The starting design is a nanobody of 114 residues, modelled against a bacterial CBS domain-containing protein. All structures and binding effects described here are computed, not measured.

Target sequence: MKISEVLDKIGNIPYLAISSDCALNEATEKIAGIRQPRSIYVMDKQGRLQGTLSLGVLIREVIAARHKPQFGVRSLLTRITSEHVADIMDKHVIYAQRDDDLDKVLKRMIFHNIKEIPVVDEDQRIIGNVGILDLWRLVE

Starting nanobody: DVQLQESGGGLVQAGGSLRLSCAASGSISSFNEVGWWRQAPGKEREFVARIVNGDITGLADSVKGRFTISIDSAENTLALQMNRLKPEDTAVYYCFAIDADQYWGQGTQVTVSS

In silico complex, binder last:
């Protein structure tokens, strides 16, 4: 069974998509509205997967920017508003391709100790998100 | 809290057409994915069509060439154009949307008679 068939059979699980050029304070506001833990995938303007973002990393970077030694008020404000998700995201992304076999993807998720994996098409564009337990239930 | 409301269902003769619409309380373009699933009596819910990130379309094999999915940004609606309908297309059709959460409409009945 291919991952594209999995998506059609069971559907996608929720995830948060954030633009790589999103400012950190805007990203924090988007995440503050989430009621359940979600995978956070970073994409470019064409929807291509660029990285992942940890909530802990984001909060730490925002807190660090507020507590840096003062060189001037303008310097601090510039850092908060000019820093983007691309500057702090994890660019080492484990993903599945549309035509990957279910068993291969499940083994990759186990090896990397990940519970959810983004699915991309031939152009690296995000087309879905699948969970390890959903794949496990479909293993024959 | 996002709410989805389907419309356009009904009874139609085989070979006919219907257009389903889904209105959203939030911006339809803000979701990672919007789409349609259907459920026939006594069967599991099955995928029909989706739009990912506003422009990547997917269709179930059973509806390719007959159904078209689109977003009307001006009306803030998701549409499903269903042509050359078959009795096998008889089901309740559900609008769905995904972002950090998942949302479902209440469903609209489509009945295709021979």
């Amino acid at each position: 069974m291919k991952i594209s068939e999995v998506l059609d059979k069971i559907g996608n699980i929720p995830y948060l998509a954030i633009s790589s050029d999103c400012a950190l304070n805007e990203a924090t506001e988007k995440i503050a509205g989430i009621r359940q833990p979600r995978s956070i995938y970073v994409m470019d303007k064409q929807g291509r997967l660029q990285g992942t973002l940890s909530l802990g990393v984001l909060i730490r970077e925002v807190i660090a920017a507020r507590h840096k030694p003062q060189f001037g008020v303008r310097s601090l404000l510039t850092r908060i508003t000019s820093e983007h998700v691309a500057d702090i995201m994890d660019k080492h992304v484990i993903y599945a391709q549309r035509d990957d076999d279910l068993d291969k993807v499940l083994k990759r998720m186990i090896f990397h100790n990940i519970k959810e994996i983004p699915v991309v098409d031939e152009d690296q564009r995000i087309i879905g998100n699948v969970g390890i337990l959903d794949l496990w239930r479909l293993v024959e | 809290d996002v709410q989805l409301q389907e419309s356009g269902g009904g009874l139609v003769q085989a070979g006919g057409s219907l257009r389903l619409s889904c209105a959203a309380s939030g911006s339809i373009s803000s979701f990672n994915e919007v789409g349609w699933w259907r459920q026939a009596p006594g069967k599991e819910r099955e995928f029909v069509a989706r739009i990912v990130n506003g422009d990547i379309t997917g269709l179930a094999d059973s509806v390719k060439g007959r159904f078209t999915i689109s977003i009307d940004s001006a009306e803030n609606t998701l549409a499903l154009q269903m042509n050359r309908l078959k009795p096998e297309d008889t089901a309740v059709y559900y609008c769905f949307a995904i972002d950090a959460d998942q949302y479902w409409g209440q469903g609209t009945q489509v009945t295709v008679s021979s």

Residues are numbered sequentially along each chain, not by an antibody scheme. The nanobody's CDR1 and CDR3 lie along the target loop from Asn12 to Tyr15, and CDR3 also reaches target Ile34 and Arg38. CDR2 meets target Leu7, Asp8, Arg125 and Ile127, while framework residues Trp37 and Phe47 rest against the target's Asp8 to Gly11. Each variant makes one swap in the parent sequence, the best design up to that point.

## Ala100Val

What happens when CDR3 takes the swap Ala100Val?

The variant is predicted to bind much worse and is set aside. Ala100 touches target Ile34, and its backbone hydrogen-bonds with target Tyr15 and Arg38. With valine, no reliable binding arrangement emerges. A branched side chain may crowd this closely fitted backbone.

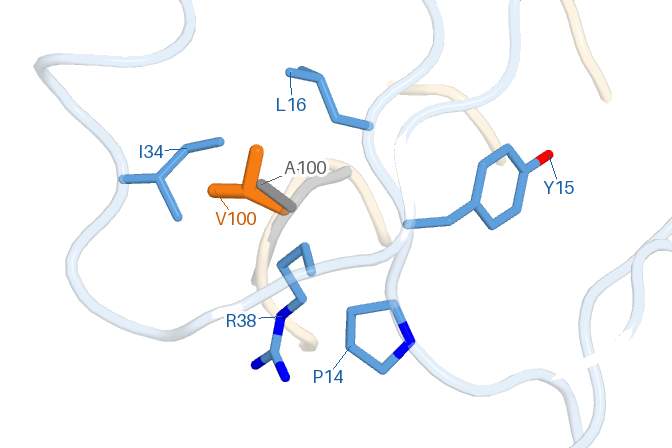
Ala100Val is overlaid on the parent's pose near target Tyr15, Ile34 and Arg38, with the old side chain gray, the new one orange and target residues blue. Here and below, any dashes link polar atoms that lie close in one sampled model; the discussion ignores those that don't recur across predictions.

## Glu33His

How does Glu33His in CDR1 affect binding?

It is expected to reduce affinity sharply, so glutamate stays. Glu33 hydrogen-bonds to target Asn12, whereas the histidine variant cannot be placed with confidence. The stiffer ring may be unable to reproduce that bond.

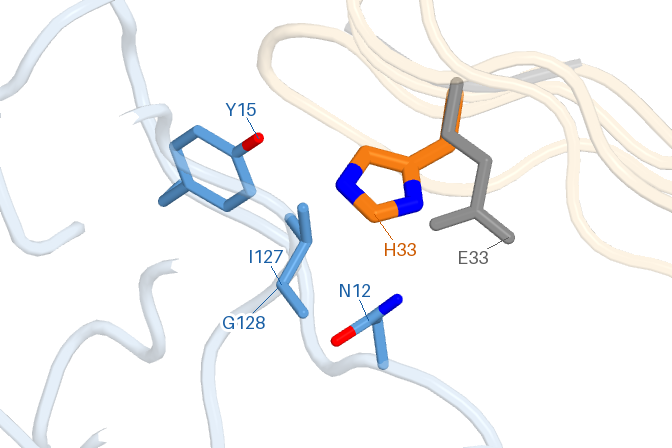
Glu33His is overlaid on the parent's pose near target Asn12 and Tyr15.

## Asp55Tyr

What does Asp55Tyr do in CDR2?

This swap is expected to enhance affinity, and it enters the parent sequence. Asp55 forms a salt bridge with target Arg125, and tyrosine lies against that arginine instead. Nearby, binder Thr57 picks up target Ile127, while binder Ile56 lets go of Arg125 and Ile127. An uncharged ring may suit this spot better than an acid, though the neighboring changes could also contribute.

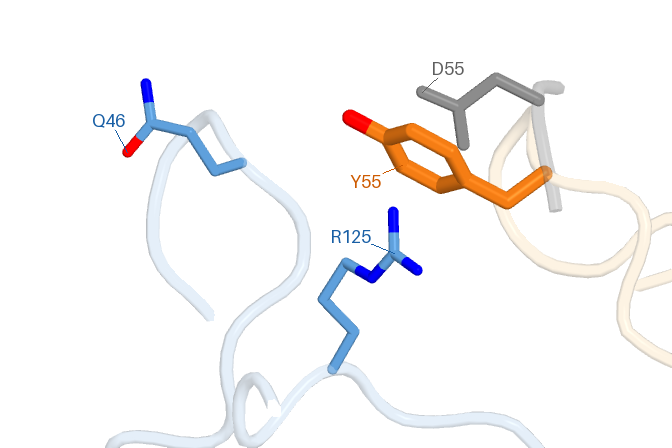
Asp55Tyr is shown with target Gln46 and Arg125.

## Ile98Val

How does the nanobody fare with Ile98Val in CDR3?

The predicted effect is strongly negative, and the swap is dropped. Ile98 touches target Asn12 and Pro14, but valine, one carbon shorter, reaches only Pro14. This suggests that the side chain needs enough length to cover the loop.

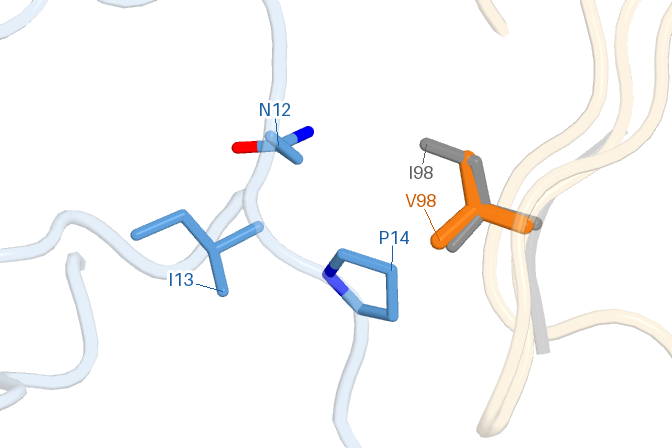
Ile98Val is shown with target Asn12, Ile13 and Pro14.

## Asn32Trp

What follows from Asn32Trp in CDR1?

It is predicted to be highly damaging, so Asn32 remains. Asparagine rests against target Tyr15 and hydrogen-bonds to its backbone. With tryptophan, the model finds no dependable pose, perhaps because the large ring cannot fit where the small amide makes its bond.

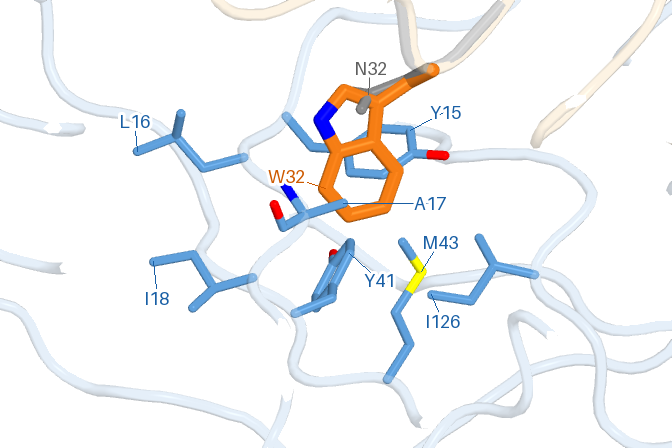
Asn32Trp is overlaid on the parent's pose near target Tyr15, Leu16 and Ala17.

## Asp101Tyr

What is the effect of Asp101Tyr in CDR3?

The variant is predicted to bind better and becomes the parent sequence. Asp101, paired with target Arg38 in the starting design, forms its salt bridge with target Arg35 by this stage. Tyrosine hydrogen-bonds to the backbone of Arg35 instead. The shifting salt bridge may be worth little, and a longer, neutral side chain may find a steadier hold on the backbone.

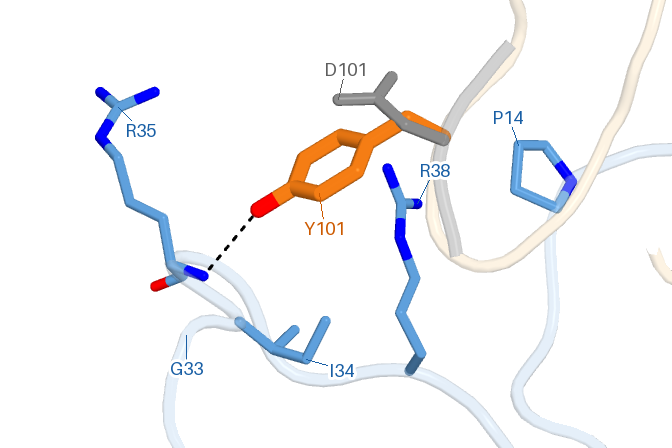
Asp101Tyr is shown with target Ile34, Arg35 and Arg38.

## Ile98Leu

How does Ile98Leu change the picture in CDR3?

It is predicted to boost binding and is carried forward. Leucine keeps isoleucine's contacts with target Asn12 and Pro14 and adds Ile13 and Tyr15. Branching farther from the backbone probably lets it cover more of the loop, consistent with valine's poor predicted result.

CDR2 adjusts too. Binder Tyr55 gains a hydrogen bond to the backbone of target Gln46, Ile56 regains target Arg125 and Ile127, and Thr57 leaves Ile127.

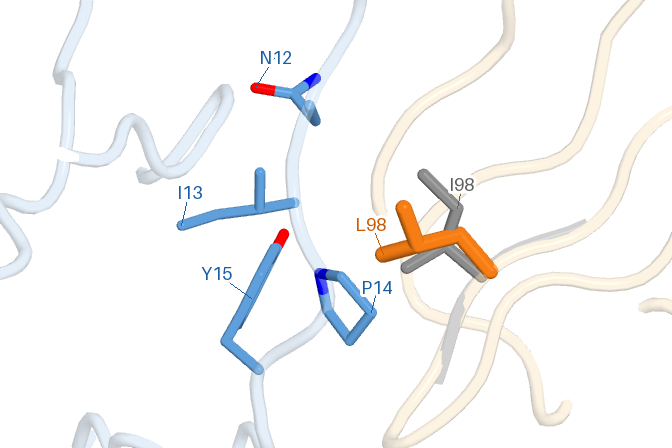
Ile98Leu is shown with target Asn12, Ile13, Pro14 and Tyr15.

## Asn32Tyr

What happens with Asn32Tyr in CDR1?

The swap is predicted to diminish binding greatly and is not kept. Where asparagine holds the backbone of target Tyr15, tyrosine leaves the complex without a convincing arrangement. Its hydroxyl can form hydrogen bonds, but probably sits too far out to replace the short amide.

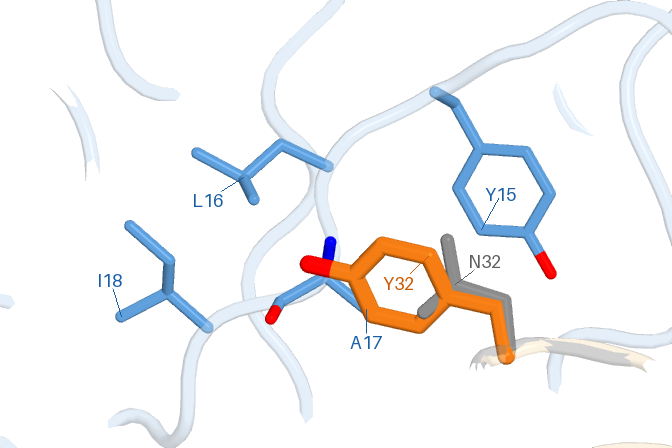
Asn32Tyr is overlaid on the parent's pose near target Tyr15, Leu16 and Ala17.

## Tyr55Val

What does Tyr55Val mean for CDR2?

It is predicted to be tolerated, with binding about unchanged, and the parent sequence keeps tyrosine. Tyr55 bonds to the backbone of target Gln46 and leans on Arg125, while valine makes no lasting contact with the target. Those contacts therefore seem dispensable, and the earlier predicted gain may owe more to removing aspartate than to adding a ring.

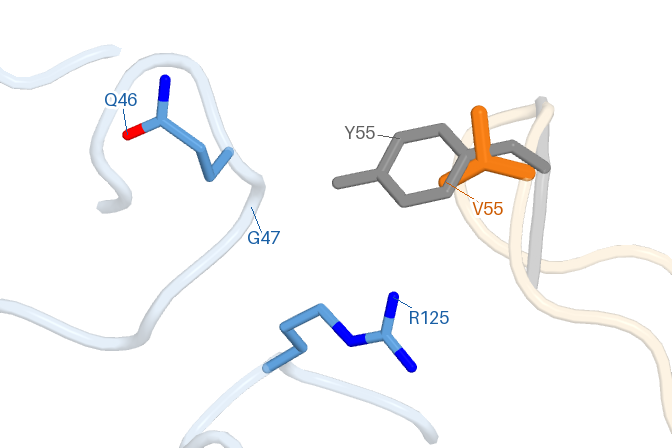
Tyr55Val is shown with target Gln46, Gly47 and Arg125.

## Ala100Leu

How does CDR3 respond to Ala100Leu?

A large reduction in affinity is expected, so alanine stays. In the current parent sequence, Ala100 touches target Ile34 and bonds through its backbone to Arg38. Leucine retains both interactions and also presses against target Leu16 and Arg38. These contacts do not explain the result, although crowding would fit both leucine and valine.

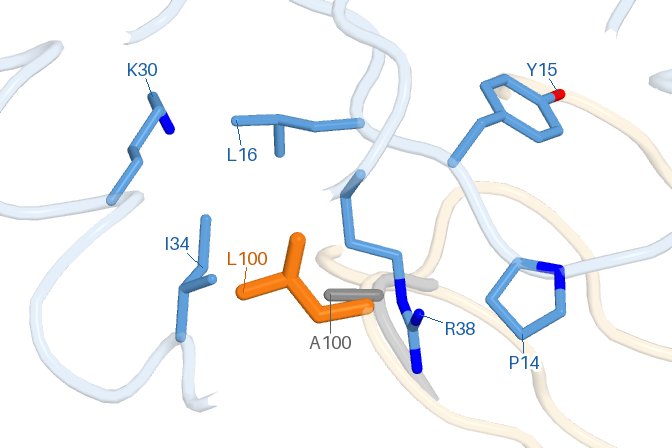
Ala100Leu is shown with target Leu16, Ile34 and Arg38.

## Asn32Ile

What comes of Asn32Ile in CDR1?

This variant is predicted to bind far worse and is discarded. Isoleucine spreads across target Tyr15, Leu16 and Ala17 but gives up asparagine's hydrogen bond to the Tyr15 backbone. Binder Arg50 also stops resting against target Leu7, and binder Leu98 loses target Ile13. Together with the aromatic swaps, this suggests that the compact amide matters more than added nonpolar surface.

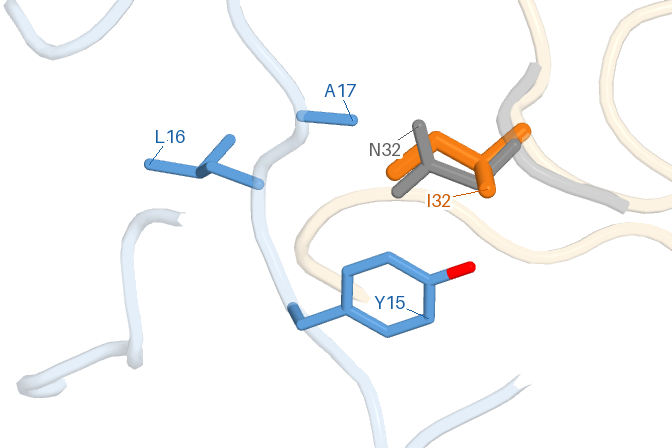
Asn32Ile is shown with target Tyr15, Leu16 and Ala17.

## Arg50Asn

How does Arg50Asn in CDR2 affect the complex?

Its predicted effect is heavily negative, and arginine is retained. Arg50 forms a salt bridge with target Asp8, lies against Leu7 and hydrogen-bonds to the Leu7 backbone. The asparagine variant has no well-defined pose. Being short and neutral, it probably lacks both the reach and the charge for this helical patch.

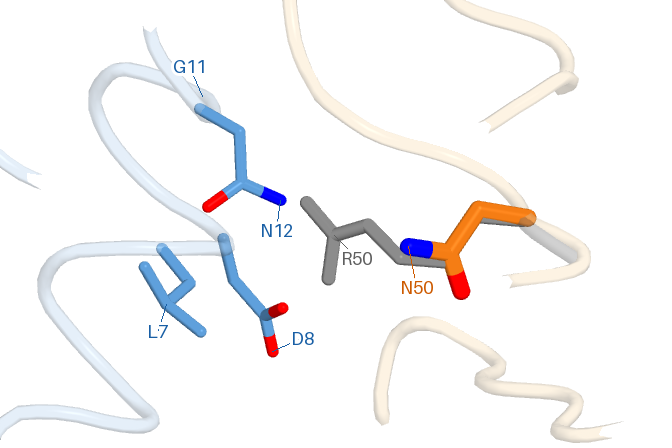
Arg50Asn is overlaid on the parent's pose near target Leu7 and Asp8.

## Asn53Asp

What does Asn53Asp do in CDR2?

It is predicted to be severely damaging and is left out. Asn53 sits against target Met43, but with aspartate the nanobody's placement becomes uncertain. The two side chains are nearly the same shape, so the likely cause is a negative charge beside nonpolar methionine.

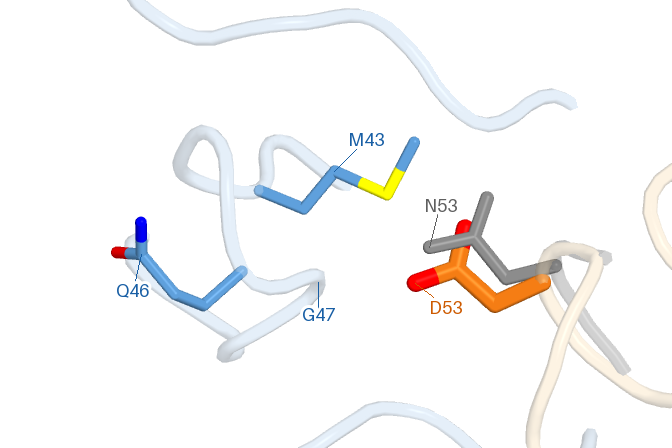
Asn53Asp is overlaid on the parent's pose near target Met43, Gln46 and Gly47.

## Ala100Gly

What is the result of Ala100Gly in CDR3?

Binding is predicted to diminish steeply, and the parent sequence stands. Glycine makes a backbone hydrogen bond with target Tyr15 but loses alanine's contacts with Ile34 and Arg38. The nanobody shifts, with its Ile56 leaving target Arg125 and Ile127 and its Leu98 leaving Ile13. Alanine's methyl group seems just large enough to steady the loop without crowding it.

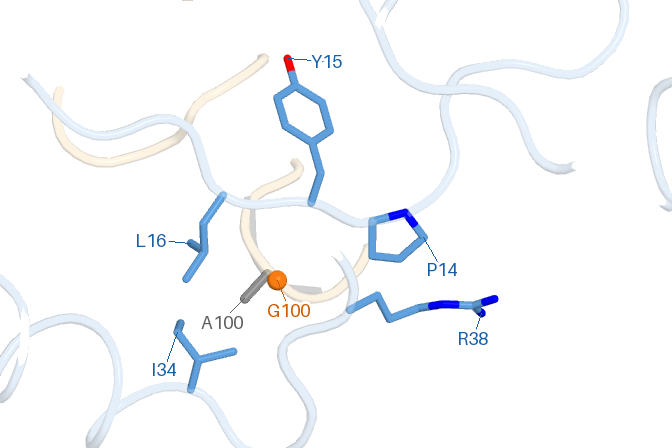
Ala100Gly is shown with target Tyr15, Ile34 and Arg38.

## Tyr55Glu

How does the design fare with Tyr55Glu in CDR2?

The swap is expected to reduce affinity markedly, so tyrosine remains. Tyr55 contacts target Gln46 and Arg125, whereas glutamate yields no trustworthy model of the complex. Both acids are predicted to do worse than tyrosine while valine matches it, suggesting that negative charge is unwelcome here despite the nearby arginine.

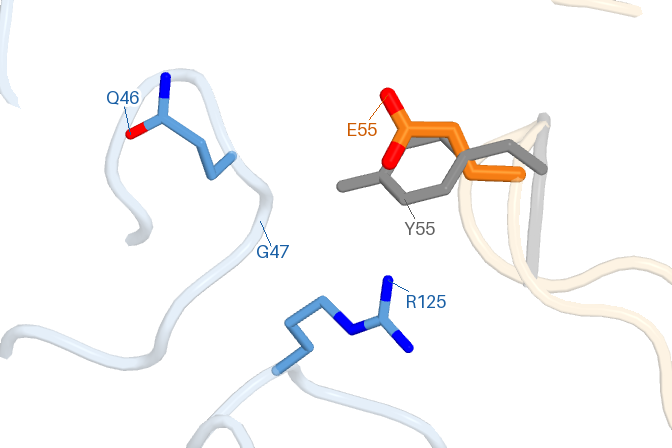
Tyr55Glu is overlaid on the parent's pose near target Gln46, Gly47 and Arg125.

## The resulting design

The best design combines Asp55Tyr, Ile98Leu and Asp101Tyr. It is predicted to bind far better than the starting nanobody, and its interface is modelled with confidence.

Final nanobody: DVQLQESGGGLVQAGGSLRLSCAASGSISSFNEVGWWRQAPGKEREFVARIVNGYITGLADSVKGRFTISIDSAENTLALQMNRLKPEDTAVYYCFALDAYQYWGQGTQVTVSS

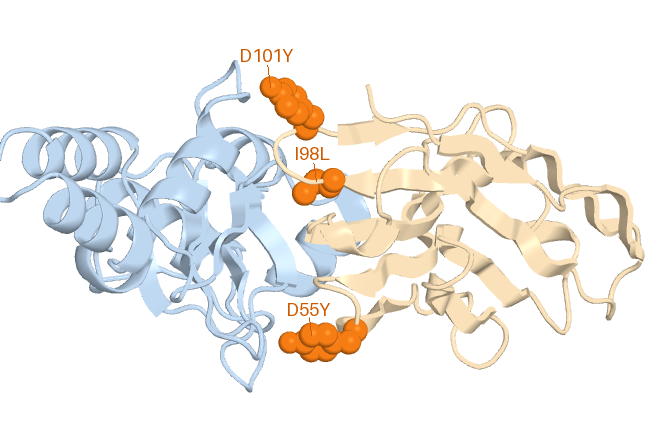
The final complex shows the target in pale blue and the binder in pale orange, with side chains that differ from the start as orange spheres.

## What this target wants

The predictions favor a close fit along the target loop from Asn12 to Tyr15. On the binder, that means the small amide of Asn32 at the Tyr15 backbone, Glu33 bonding to Asn12, and Leu98 covering the loop. Binder Asp99 and Gln102 also bond to this loop's backbone, though neither is varied. Beside target Ile34, position 100 does best with alanine, and the long, positive Arg50 suits target Leu7 and Asp8.

Elsewhere the predictions favor neutral binder side chains: Asn53 beside target Met43, tyrosine or valine at 55 near Arg125, and Tyr101 at the Arg35 backbone. They argue against acids at 53, 55 and 101, aromatic or branched nonpolar residues at 32, histidine at 33, shorter side chains at 50 and 98, and either enlarging or removing the methyl group at 100.